# Single replacements in a minibinder against a Microbacterium glutaredoxin-like domain

Target, a glutaredoxin-like domain from Microbacterium: MITLTLIGKPDCHLCDVASDVVDAVVAELPDALAEDMEITELSILDNPALYEKYWEKIPVLLIDGELHGHWRISPDRLRDALAEKAAGSSTTAGAGTAAAALAQESAEAQDSPAQD

Starting binder: SLSPRQAAIIAALEEEIEDVLEDVFDYMESIVEMTEDETDLAEVREIIAEMEAILEKLLVPHPTENYLRNALNEARALRDAVEKLYNAVKAAQ

Backbone model:
């Protein structure tokens, strides 16, 4: 299970854009990976510790409690980070270097139906 | 669509803008810890608004190099302004 935590506040356009990026990236994931995802949104207005730590650095995105990025969330960087988390779980189950090669080949196969 | 080289230049400019705005944030954080003077705090609020406007520019799809170089110039000018405010507030301590 991978947990995404988006820290922001109400009436925050940058936060709304970051939320849209997270939703779009998660929606593009393979079903098996998307089912293992949890998205949580927190407000600095509801928690003084979050306010003190993050105030004008919002929006902040954490992946499994660790800082991924702030202000602007790149879809490509997020996709790469989530792929690494998923590969690490598969690798622990015994996949290794071959899993990385297979993931690359799967991406090539999926790329065929997408036209520009 | 951009060549890989053009995409790398765009990404590097965006990263540099954010790096400069990180400096702006650090200066602002230091200022608000040192002063409760309303004139100083009003300037900080203007700096916050300008920082947010620059961050909004990073959300524009398909920016040109010139667009981002102009945004970088704005960020650097803002860093210069907040540094001057920081130094003035620090000297008053």
């Amino acid at each position: 299970m991978i947990t995404l935590t988006l820290i922001g506040k109400p009436d925050c356009h940058l936060c709304d854009v970051a939320s849209d990026v997270v939703d779009a990236v998660v929606a593009e994931l393979p079903d098996a990976l998307a089912e293992d995802m949890e998205i949580t949104e927190l407000s600095i207005l509801d928690n003084p510790a979050l306010y003190e730590k993050y105030w004008e650095k919002i929006p902040v995105l954490l992946i499994d409690g660790e800082l991924h990025g702030h202000w602007r969330i790149s879809p490509d960087r997020l996709r790469d980070a989530l792929a690494e988390k998923a590969a690490g779980s598969s690798t622990t189950a015994g996949a290794g270097t071959a899993a990385a090669a297979l993931a690359q080949e799967s991406a090539e196969a999926q790329d065929s139906p997408a036209q520009d | 669509s951009l060549s890989p080289r053009q995409a790398a230049i765009i990404a590097a400019l965006e990263e540099e803008i954010e790096d400069v705005l990180e400096d702006v944030f650090d200066y602002m954080e230091s200022i608000v810890e040192m002063t409760e003077d309303e004139t100083d705090l009003a300037e900080v609020r203007e700096i916050i608004a300008e920082m947010e406007a620059i961050l909004e520019k990073l959300l524009v799809p398909h920016p040109t190099e010139n667009y981002l170089r102009n945004a970088l110039n704005e960020a650097r000018a803002l860093r210069d302004a907040v540094e001057k405010l920081y130094n003035a507030v620090k000297a008053a301590q």

All structures and effects on binding here were predicted by computer, not measured.

## L59F

Binder Leu59, on helix 2, rested against the target's Leu14, Val17 and Arg72. With phenylalanine there, predicted affinity fell sharply. No reliable complex emerged, so the reason is a guess: the ring may have been too bulky for a space that suited leucine.

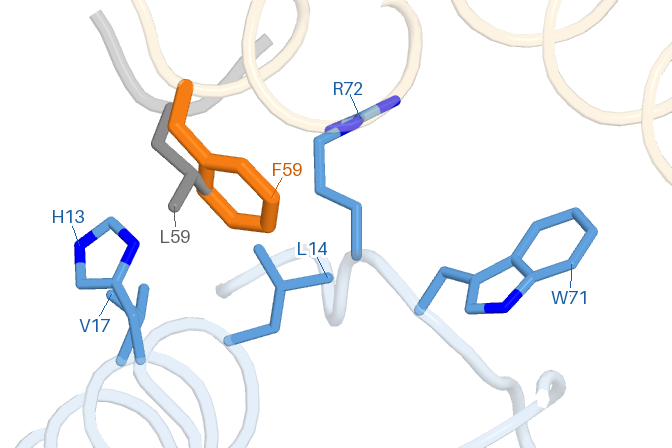
L59F near target Leu14, Val17 and Arg72, with the old side chain gray, the new one orange and target residues blue. Throughout, dashed lines are the polar contacts of just the one model drawn; the discussion ignores those that don't recur across predictions.

## E29K

On binder helix 1, Glu29 only grazed target Trp55. The lysine mutant was a better predicted binder and became the parent for subsequent replacements. Lys29 also just grazed Trp55, so the contacts did not explain the gain. Positive charge may have suited the area around target Glu56.

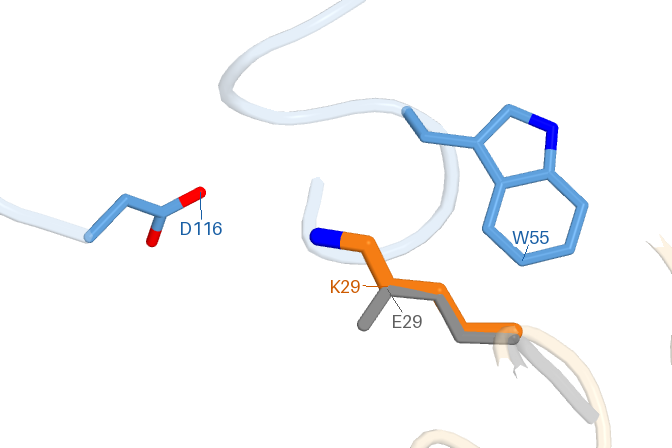
E29K with target Trp55 and Asp116.

## F25D

The parent's Phe25, on helix 1, lay against target Trp55, Glu56, Lys57 and Trp71. Aspartate left predicted affinity about level and was not kept. Asp25 lost Trp55 and sat near the like charge of target Glu56, but formed a salt bridge with Lys57, while binder Lys29 paired with that same Glu56. Gains and losses may have cancelled.

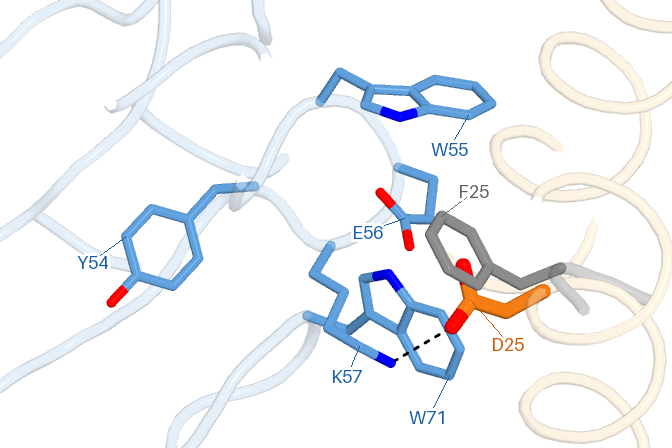
F25D among target Trp55, Glu56, Lys57 and Trp71.

## E18K

Binder Glu18, on helix 1, formed a salt bridge with target Arg72. Reversing its charge brought a large predicted loss. The mutant could not be placed with confidence, plausibly because lysine turned an attraction to the arginine into repulsion.

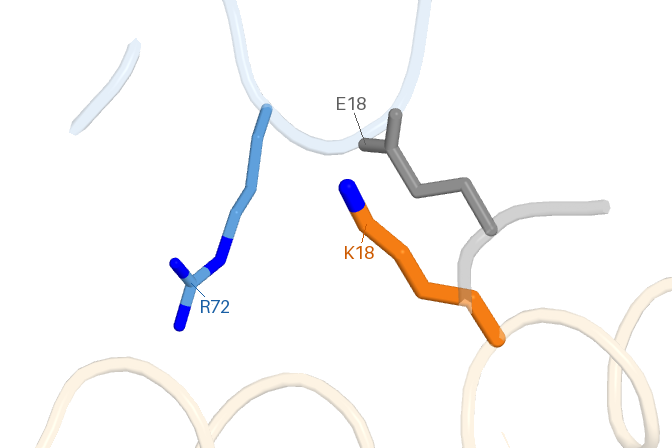
E18K beside target Arg72.

## F25A

This replacement cut binder Phe25 back to a methyl group, removing the ring that touched target Trp55, Glu56, Lys57 and Trp71. Predicted affinity rose greatly, and F25A joined E29K in the parent.

Ala25 still touched target Glu56 and Trp71. Binder Lys29 gained a hydrogen bond to the backbone of target Glu52, and the binder's own Glu52 traded its closeness to target Glu56 for a salt bridge with target Lys9. Although some packing was lost, removing the ring probably let the helices settle more favorably.

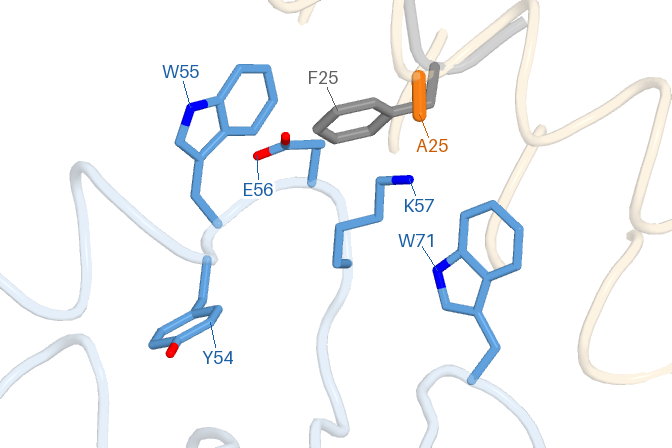
F25A among target Trp55, Glu56, Lys57 and Trp71.

## L55Y

Leu55, on binder helix 2, nestled against target Leu14 and Trp71. Tyrosine made a much poorer predicted binder. It touched the same partners, but binder Glu56 lost its hydrogen bond to target His13, while binder Lys29 gained a salt bridge. The larger, more polar side chain likely fitted this hydrophobic patch badly.

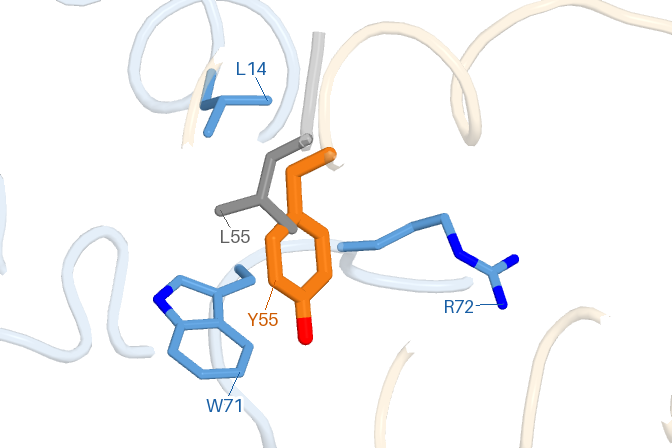
L55Y with target Leu14, Trp71 and Arg72.

## E56D

The binder's Glu56, on helix 2, hydrogen-bonded to target His13 and touched both it and Leu14. Shortening it to aspartate made little difference to predicted affinity, and the parent stayed. Asp56 kept the His13 interactions but no longer reached Leu14, suggesting that contact mattered little.

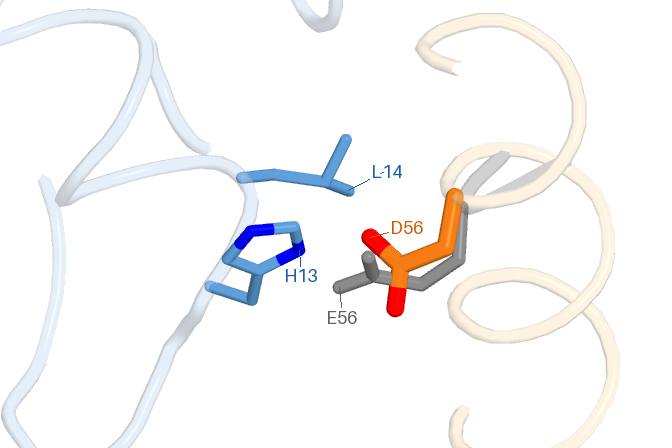
E56D beside target His13 and Leu14.

## L21P

Binder Leu21 leaned on target Trp71 from within helix 1. Predicted affinity decreased steeply with proline, and no dependable binding arrangement was found. Proline lacks the amide hydrogen needed for helical hydrogen bonding, so it probably distorted the helix.

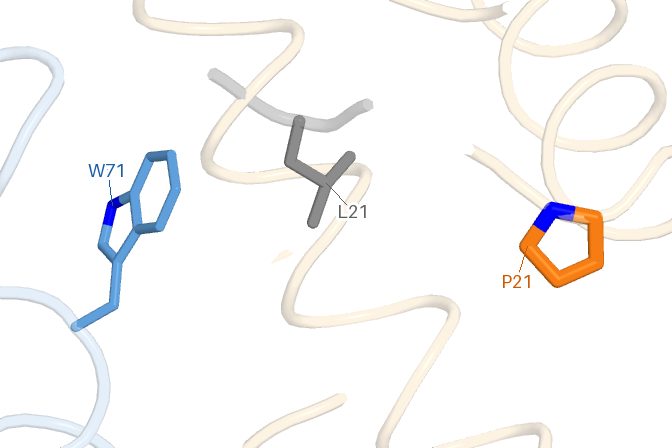
L21P near target Trp71, with the mutant overlaid on the parent's pose.

## L21V

Valine put a shorter, branched side chain where binder Leu21 met target Trp71. Predicted affinity held roughly steady, and leucine was retained. Val21 still reached the ring, although binder Met51 lost its Trp71 contact and binder Glu56 its hydrogen bond to target His13. A smaller hydrophobic residue seemed sufficient, provided it preserved the helix.

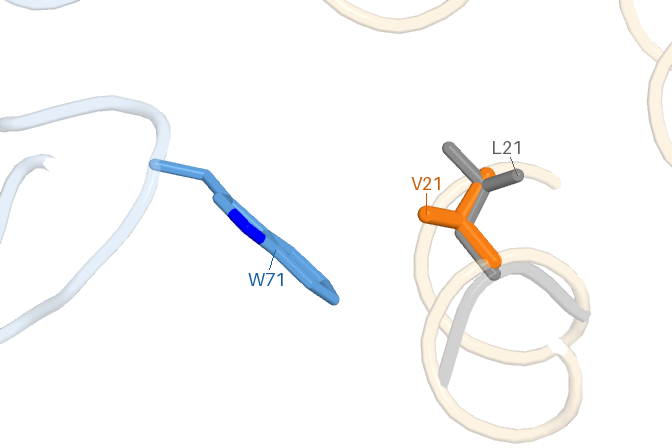
L21V near target Trp71, with the parent overlaid on the mutant's pose.

## A25Q

The parent's Ala25 sat against target Glu56 and Trp71. Lengthening it to glutamine caused a large predicted loss. Gln25 kept both contacts and added a hydrogen bond to the backbone of target Glu56. However, binder Glu22 lost its links to target Lys57 and His70, and binder Lys29 lost its backbone hydrogen bond. Since alanine also outperformed phenylalanine and aspartate, this spot appeared to favor a very small side chain.

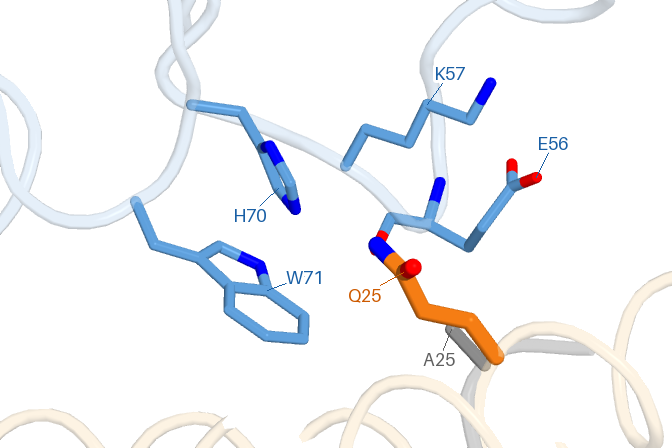
A25Q among target Glu56, Lys57, His70 and Trp71.

## A81K

Ala81, on binder helix 3, had no lasting contact with the target. The lysine mutant was about as good a predicted binder as the parent and was not carried forward. Lys81 found no steady partner either, presumably being too far from the interface.

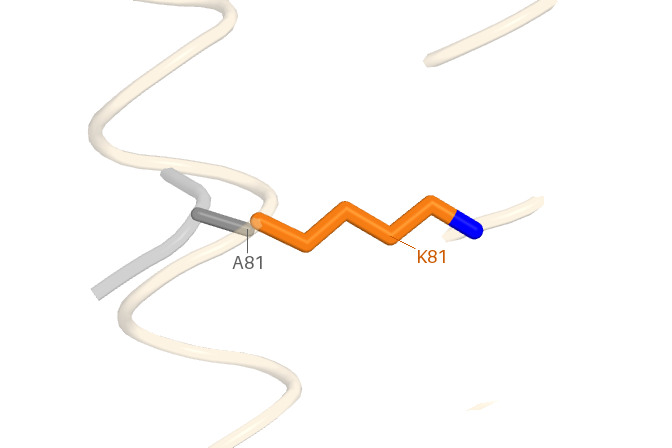
A81K, with no target residue near enough to draw.

## E56S

Serine replaced binder Glu56, which touched target Leu14 and hydrogen-bonded to His13. Predicted affinity was essentially unchanged, so glutamate stayed. Ser56 only brushed those residues. Together with E56D, this suggested that neither the charge nor the hydrogen bond contributed much.

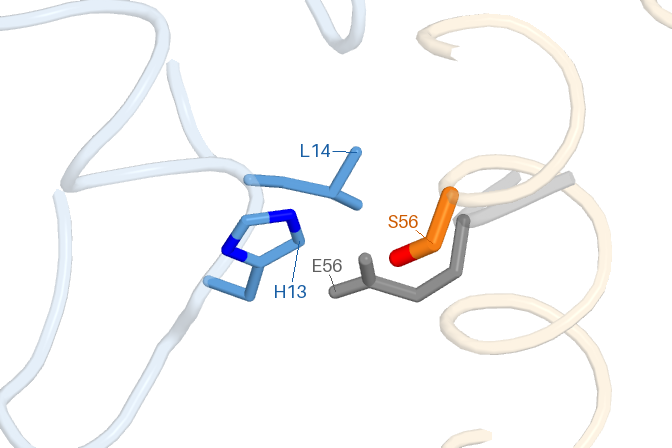
E56S beside target His13 and Leu14.

## L55F

Here binder Leu55, in contact with target Leu14 and Trp71, became phenylalanine. Predicted affinity fell. The ring kept both partners, but binder Glu56 lost contact with target Leu14, and binder Leu59 with target Arg72. With both aromatics faring worse than leucine, bulk was the likely problem, and tyrosine's hydroxyl may have added to the cost.

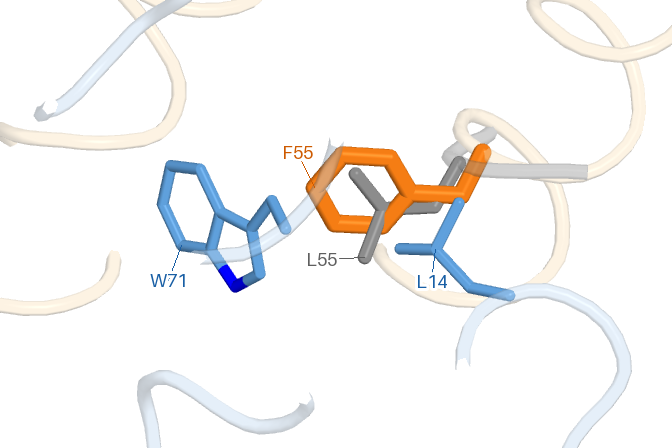
L55F with target Leu14 and Trp71.

## L21I

Isoleucine changed the branching of binder Leu21, next to target Trp71, without changing its size. There was no clear predicted gain or loss, and the parent stood. Ile21 kept the Trp71 contact, and the same binder Met51 and Glu56 interactions disappeared as with valine. Exact aliphatic shape apparently mattered little.

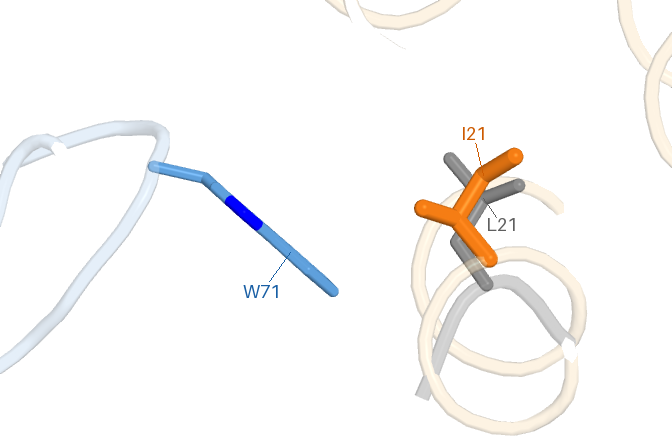
L21I beside target Trp71.

## E52Y

In the parent, Glu52 on helix 2 formed a salt bridge with target Lys9. Predicted affinity increased with tyrosine, and this mutant became the parent.

Tyr52 gave up the salt bridge but settled against target Leu14, Ile58 and Trp71, and hydrogen-bonded to the Ile58 backbone. Binder Lys29 also gained packing against target Trp55 and a salt bridge with target Glu56. Tyrosine probably suited the site because its ring could cover hydrophobic surface while its hydroxyl found a polar partner.

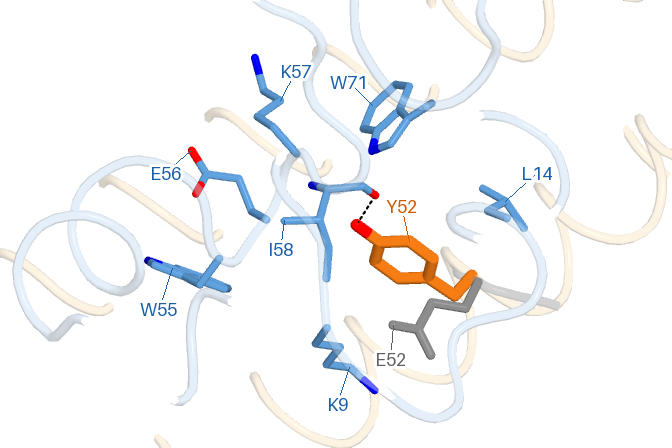
E52Y among target Lys9, Leu14, Ile58 and Trp71.

## E22T

Binder Glu22, on helix 1, made a salt bridge with target Lys57, hydrogen-bonded to His70 and touched Trp71. Threonine scarcely moved predicted affinity and was not adopted. Thr22 retained only a glancing contact with Trp71. The lost polar interactions may have been worth little because water competes for such groups.

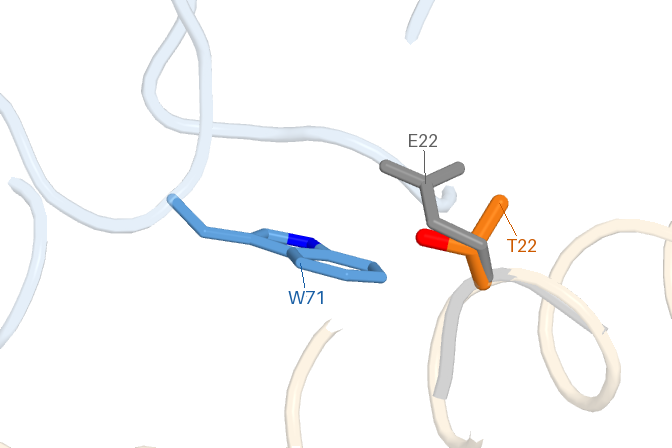
E22T near target Trp71, with the parent overlaid on the mutant's pose.

## E29K, F25A and E52Y together

The best design carried these three replacements and was a far better predicted binder than the start, with a confidently modelled interface.

Final binder: SLSPRQAAIIAALEEEIEDVLEDVADYMKSIVEMTEDETDLAEVREIIAEMYAILEKLLVPHPTENYLRNALNEARALRDAVEKLYNAVKAAQ

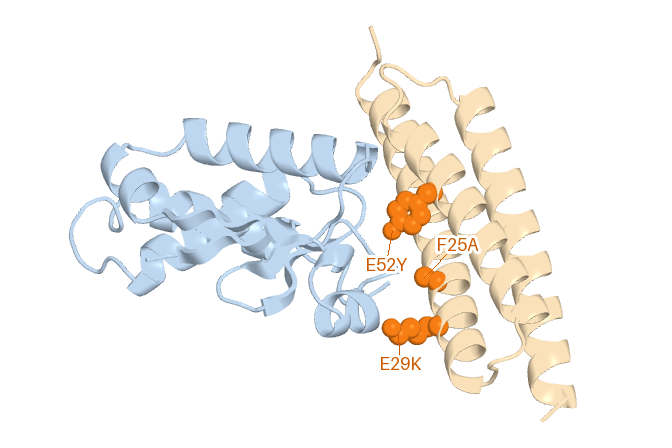
The final complex, with the target pale blue, the binder pale orange and the side chains from E29K, F25A and E52Y as orange spheres.

## What this target wants from a binder

The predictions favored hydrophobic coverage of target Leu14 and Trp71, with side chains sized to each spot. On the binder, that meant leucine at 55 and 59, tyrosine at 52, and leucine, valine or isoleucine at 21. Position 25 did best with alanine, even though larger residues made additional contacts.

Around that core, they favored binder Glu18 opposite target Arg72, and binder Lys29 near target Trp55 and Glu56. Binder positions 22 and 56 tolerated smaller polar residues, and position 81 accepted lysine away from the interface.

The binder replacements to avoid, going by the predictions, were aromatic rings at 55 or 59, larger side chains at 25, positive charge at 18 and proline at 21.